# Side-chain replacements in a minibinder against a Pedobacter transcriptional regulator

The target is a transcriptional regulator from Pedobacter, possibly just one domain of it.

Target sequence: MTNHIGQNIRSLRKKQNWSQEKVAKGLEISIPAYSKIETGITDINIDRLHQIAAFFNVSVVDILIDEQAGSKSQEQGMITELKAKLAKREEEYIQLQAKIIDLYEKLKKI

Starting binder: PSLAEIFQAKYDKDEKIYNKLKANADEIDASGLISESELKPTYDGLKKSFAEMLEIVALIAEYAALQ

In silico complex, binder last:
């Protein structure tokens, strides 16, 4: 549930003293669609988050901060583990990319 | 959901995509029947999957900078 994300977006709009219509136009979506984003009814994908962040000239993390989240110590532990998984996946990507390039070289001989 | 849970969910979704791309590449290699019609979509998908993972890294970095 992304309710806090929608509330953060609403706060950003209100700080600029902008209408929902102004933001909806800037994002090239309908006013009802934008309203659903602010109320948390509509899930927001990462591409939309980047678009919204760019429109308000803020970082995506400023939108994602969950003020009602649990302990920061527990969340930092989860983030640390995820960083390790991402580093391992980067190594795996490099190896798979090398395999695909080798397959292209074999295709060139055939 | 917490930011960590959001990042984890994004990673889990991409992991399924990556595993399928790896399996496709392994099958092409093992079969010895190499065709561009199979290899190109696998390579393009891998580049897209890696770009999505770099976005997760960027989000984590922005989160860390705000702490």

All structures and binding outcomes here are computer predictions, not measurements.

## 1. L3V/Y11F/E62M

In the binder's first helix, L3 packs on target L64 and I65, while Y11 lies against target L82, K85, L86 and R89, hydrogen bonding to the arginine. Binder E62, in the second helix, grazes target V61.

With these replacements, the binder is predicted to bind about equally well, so the starting design stays. Binder V3 only brushes target E75, M62 reaches target M1, and F11 keeps the packing without the hydrogen bond. Gains and losses may cancel.

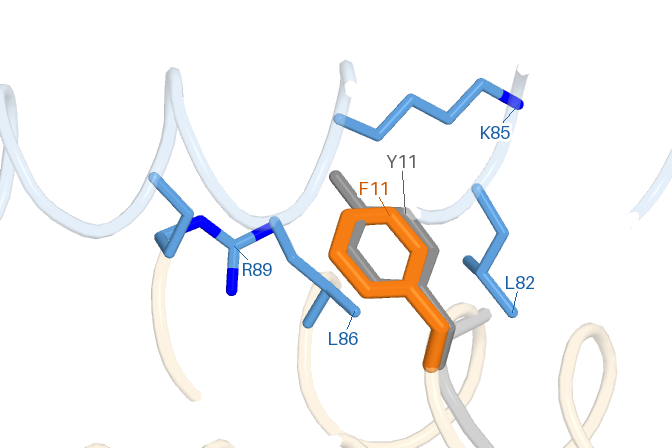
Y11F beside target L82, K85, L86 and R89, with the old side chain gray, the new one orange and target residues blue. These views use one predicted model apiece and draw its polar contacts as dashes; a bond that most other predictions lack is treated as absent in the text.

## 2. A4Q

Binder A4, early in the first helix, sits against target E75, M78 and I79.

Predicted binding goes down. Of those partners, glutamine keeps only M78. The pose shifts, and binder F7 slides from target I79 to L82 and L86. The spot probably suits a small, nonpolar side chain.

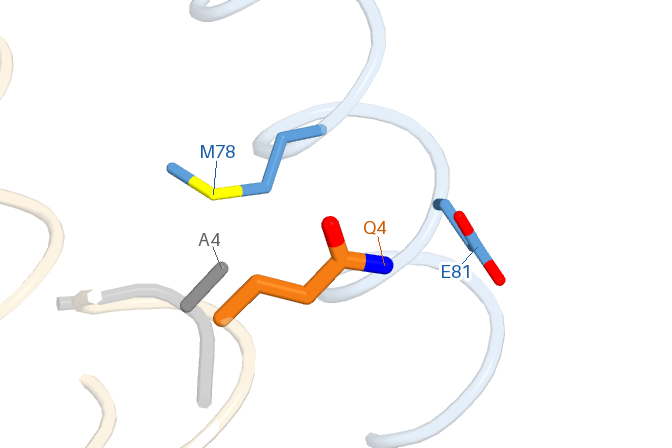
A4Q with target M78 and E81.

## 3. Y11E/K40N/K47F

Binder Y11 covers the target's L82 to R89 patch, whereas K40 and K47, in the second helix, just skim target Y104 and Y93.

This mutant is expected to perform far worse than the starting design, and it has no reliable pose. Trading a ring for a charge beside leucines is a plausible cause, though the three replacements can't be separated.

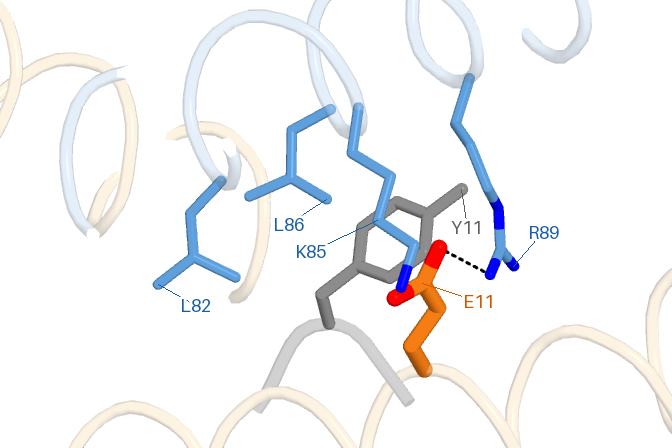
Y11E with target L82, K85, L86 and R89.

## 4. Y43E/I60W/Y63L

All three sit in the binder's second helix. Y43 hydrogen bonds to target Q97 and packs on I100, I60 meets target L82 and K83, and Y63 rests on target I79.

The model suggests a looser binder, again without a trustworthy placement. Losing two rings could cost packing, and tryptophan could crowd its site, but both are guesses.

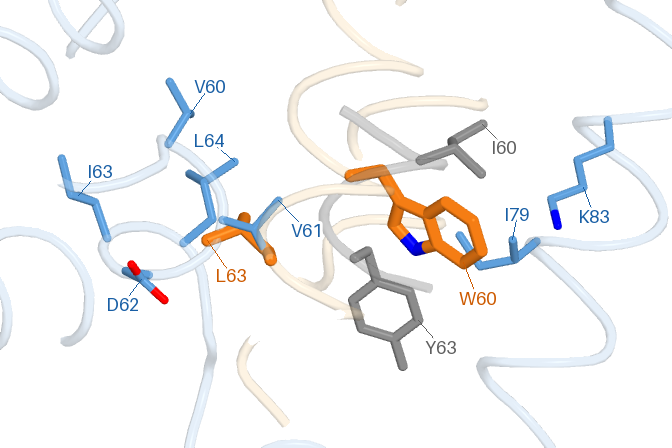
I60W and Y63L laid onto the earlier pose, with target V60 through L64, I79 and K83.

## 5. L3A

Binder L3, near the N-terminus, leans on target L64 and I65.

If this replacement is made, the binder is predicted to bind better, so it becomes the best design so far. A3 still touches target L64 and adds a backbone hydrogen bond to target E75. Binder I6 now reaches target I46 and L49, and binder F7 reaches target L64, although some contacts with target R89 and E92 go. Less bulk likely lets this end of the helix settle against the target's hydrophobic surface.

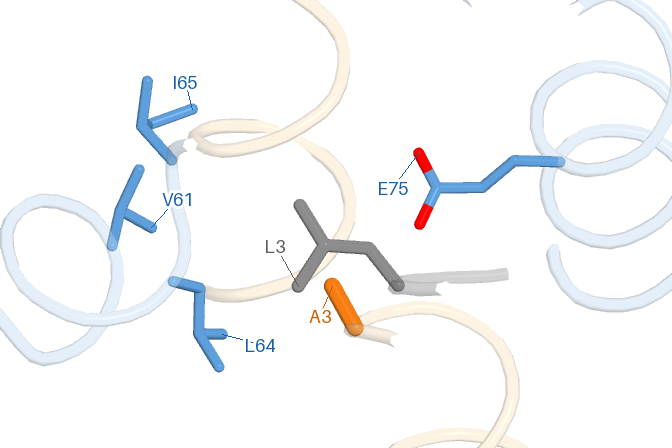
L3A with target V61, L64, I65 and E75.

## 6. Y11F

In the L3A design, binder Y11 packs on target L82, K85 and L86 and hydrogen bonds to R89.

Predicted binding stays put, and tyrosine is retained. Phenylalanine packs on all those residues with no hydrogen bond. Together with the first mutant, this suggests the hydroxyl is dispensable as long as the ring remains.

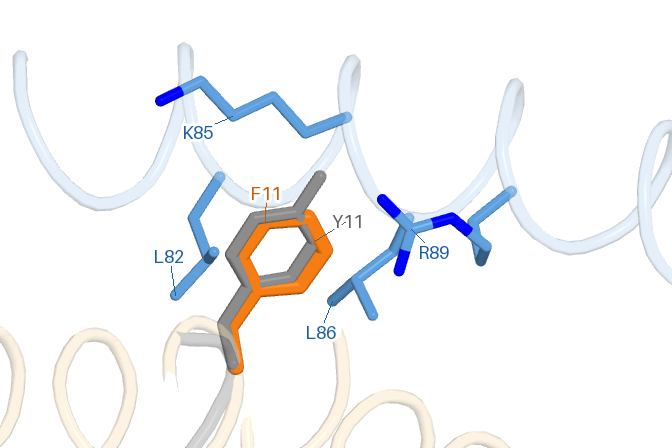
Y11F with target L82, K85, L86 and R89.

## 7. L59I

Binder L59, late in the second helix, nestles against target I46, V60 and V61.

The L59I form is predicted to perform far worse than the best design so far, and the model can't place it with confidence. Isoleucine is just as large and greasy, but it branches closer to the backbone, so this site probably depends on shape.

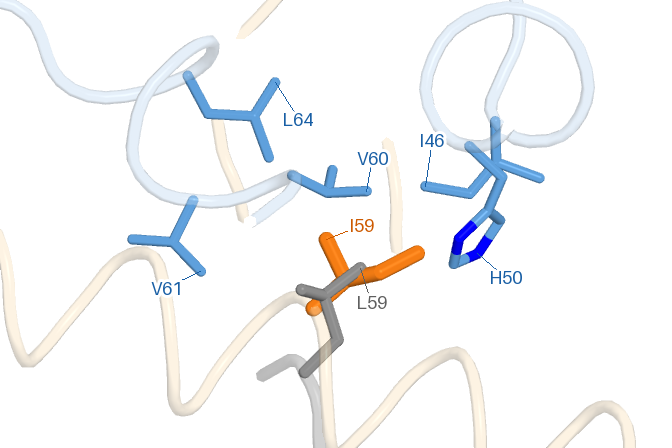
L59I laid onto the earlier pose, with target I46, H50, V60, V61 and L64.

## 8. E36K/L46I/I56V

Along the binder's second helix, E36 grazes target L107, L46 packs on target Y93, L96, Q97 and I100, and I56 touches target I46 and L86.

This binder is likely much looser, by the model's estimate. K36 packs on target L107, but the new isoleucine drops target Q97 and V56 has no lasting partner. Binder I6 and K10 also leave target I46. Thinner hydrophobic packing may be responsible.

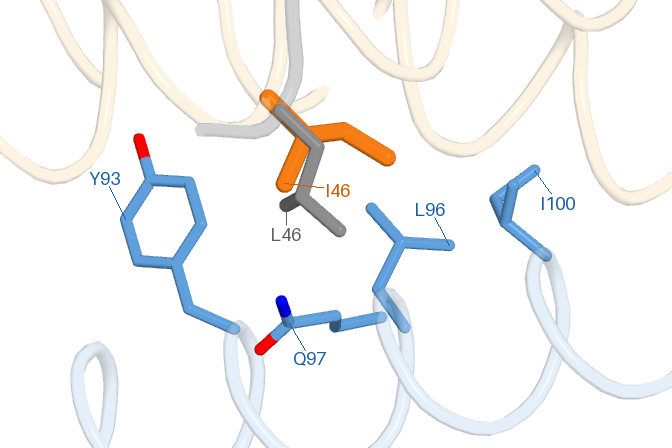
L46I with target Y93, L96, Q97 and I100.

## 9. E15Y/A25Y/L46S

In the binder's first helix, E15 forms a salt bridge with target R89, and A25 lightly touches target L96, K99, I100 and L103. Binder L46 fills the patch around target Y93 and I100.

Make these replacements and the binder is expected to bind worse. Binder Y15 packs on target R89 and Y25 presses on the residues alanine skimmed, but S46 hardly reaches its neighbors. The new rings apparently don't make up for the lost leucine and salt bridge.

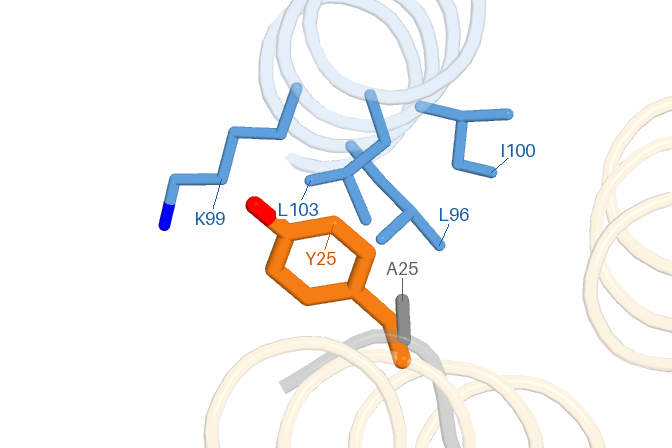
A25Y with target L96, K99, I100 and L103.

## 10. A4L/F7V/L59R

Binder A4 packs on target E75, M78 and I79, with a backbone hydrogen bond to E75. One turn along, F7 covers target L64 and I79, while binder L59 meets target I46, V60 and V61.

Computed binding drops sharply. L4 keeps the packing but not the hydrogen bond, V7 only brushes target L82, and R59 finds no stable contact. A lost ring and a charge at a hydrophobic site are both reasonable suspects.

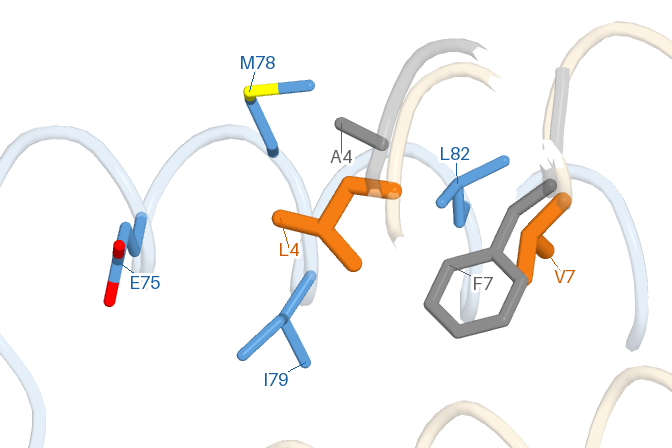
A4L and F7V with target E75, M78, I79 and L82.

## 11. Y18W

Binder Y18, partway along the first helix, lies on target R89, E92, Y93 and L96.

The tryptophan form is predicted to do worse than the best design so far. It touches the same residues, and binder Y11 even regains packing on target R89, so the contacts don't explain the decline.

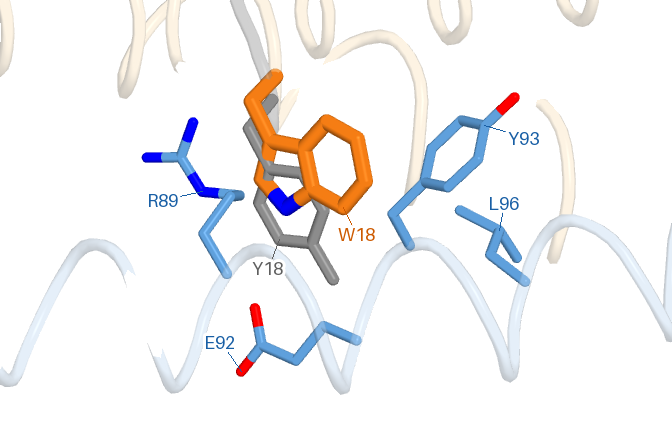
Y18W with target R89, E92, Y93 and L96.

## 12. A4M/Y43R/I56D

Binder A4 is tucked against target E75, M78 and I79. In the binder's second helix, Y43 now packs on target I100 and Y104, and I56 on target I46 and L86.

The prediction is a much looser binder, in a different pose. M4 barely reaches target E75 and M78, R43 lies on target L96, Q97 and I100, and D56 holds nothing steadily. Aspartate seems a poor match for a hydrophobic site, but any of the three could contribute.

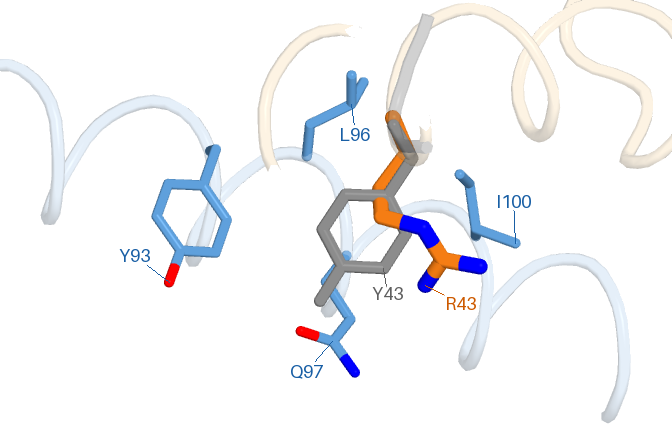
Y43R with target Y93, L96, Q97 and I100.

## 13. A4S

Binder A4 presents just a methyl group to target E75, M78 and I79.

If it becomes serine, predicted binding is worse. Serine adds a side-chain hydrogen bond to target E75, yet binder A3 loses target L64, and binder I6 loses target I46 and L49. Even a small polar group seems to disturb how this end sits, so an extra hydrogen bond is no guarantee of improvement.

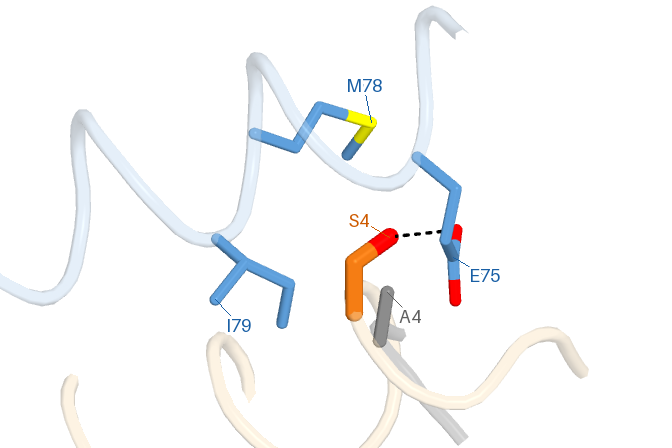
A4S with target E75, M78 and I79.

## 14. T42W

Binder T42, in the second helix, makes only glancing contact with target I100.

Modelled binding falls steeply. Tryptophan does pack on target I100, but far away, binder I6 and K10 come off target I46. The bulky ring may lever the binder out of its seat.

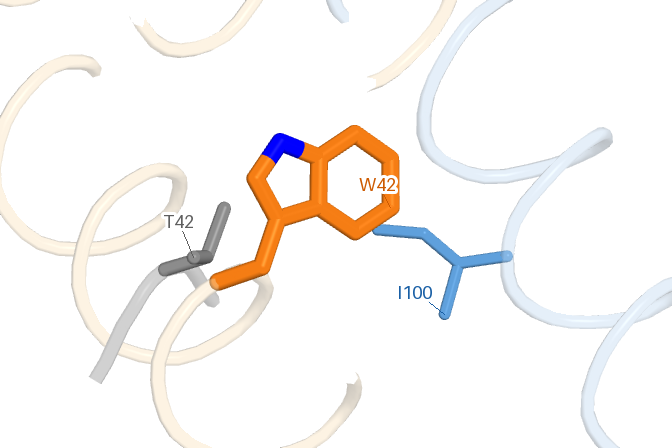
T42W with target I100.

## 15. P1Q/K10E/V57E

P1, at the binder's flexible tip, brushes target N3, H4, I5 and D43. Binder K10, in the first helix, packs on target I46, and V57, in the second, on target L86.

This form is predicted to perform far better and becomes the best design so far. Q1 makes a backbone hydrogen bond to target N3, packs on D43 and hydrogen bonds to the backbone of I44. Binder E10 and E57 keep the old packing, although E57 sits near the like-charged target E90. Binder D14 gains a salt bridge with target R89, plus a hydrogen bond and packing with Y93. These polar links may anchor the first helix, but no single replacement can be credited.

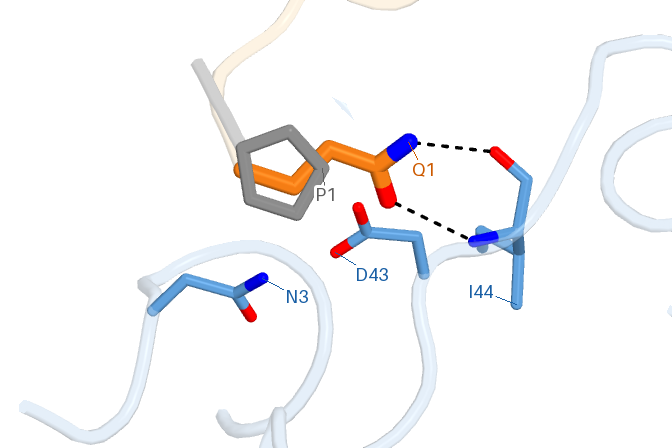
P1Q with target N3, D43 and I44.

## 16. D14A/E62S/L66F

Binder D14, in the first helix, holds target R89 and Y93. Near the binder's C-terminus, E62 packs on target V61, and L66 on target V61 and I65.

The model points to a much looser binder than the best design so far. None of the new residues keeps a steady contact, and binder F50 leaves target E90 and I94. Losing the aspartate's links could matter, as could losing the C-terminal packing.

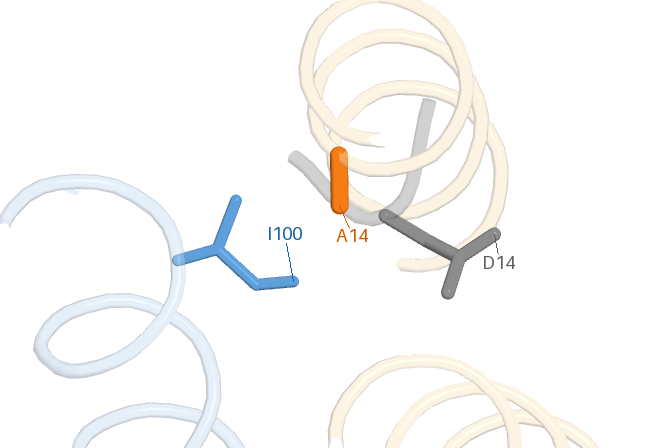
D14A with target I100.

## 17. Q1L/A4M/E57W

Binder Q1 engages target N3, D43 and I44, binder A4 sits on target E75, M78 and I79, and binder E57 touches target L86 near E90.

With these replacements, the binder is expected to bind far worse. L1 packs on target I5 and I46, and W57 on target V60 and L86, but the pose shifts, M4 has no consistent contact and binder F7 loses target I79. Crowding at position 4 or the loss of glutamine's hydrogen bonds may outweigh the added hydrophobic contact.

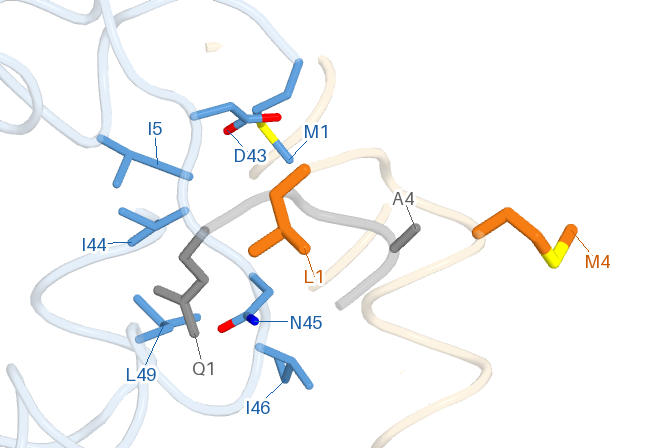
Q1L and A4M with target M1, I5, D43 through I46, and L49.

## What this target wants from a binder

The best design overall is mutant 15, which carries P1Q/L3A/K10E/V57E. It has a confidently modelled interface and is predicted to bind far better than the start.

Final binder: QSAAEIFQAEYDKDEKIYNKLKANADEIDASGLISESELKPTYDGLKKSFAEMLEIEALIAEYAALQ

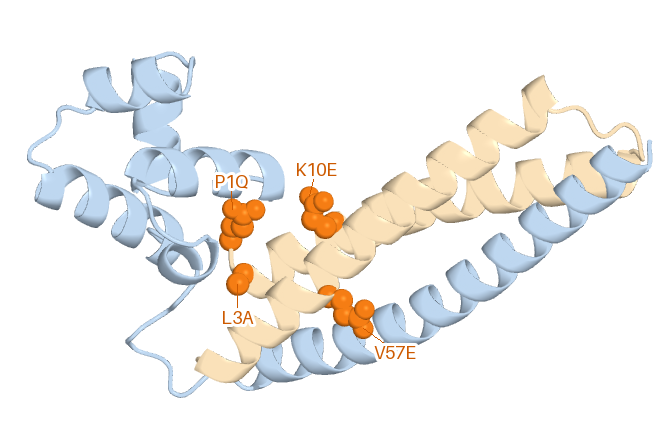
The whole final complex, with the target pale blue, the binder pale orange and side chains that differ from the start as orange spheres.

The predictions favor a mostly hydrophobic face along the target's long helix. Binder F7, Y11 and Y18 supply rings from target I79 to L96, with phenylalanine equally acceptable at 11. Binder L39, Y43, L46, F50 and M53 cover target L86 to Y104, and binder I34 extends this to L107. On the target's I46, V60 and L64 surface, the predictions favor alanine at binder position 3 and leucine at 59, supported by I6 and I56. Alanine also fares best at binder position 4.

The favored design adds polar links: binder Q1 to target N3 and I44, binder D14 to target R89 and Y93, and binder D26 and D29 to target K99, with D29 also reaching K106. Their individual worth is untested.

On the binder, the predictions argue against polar side chains at 4, isoleucine at 59, and tryptophan at 18 or 42. Less certainly, since these came in combinations, they disfavor bulk at 4, shrinking F7 or L46, and charges at 11, 56 or 59.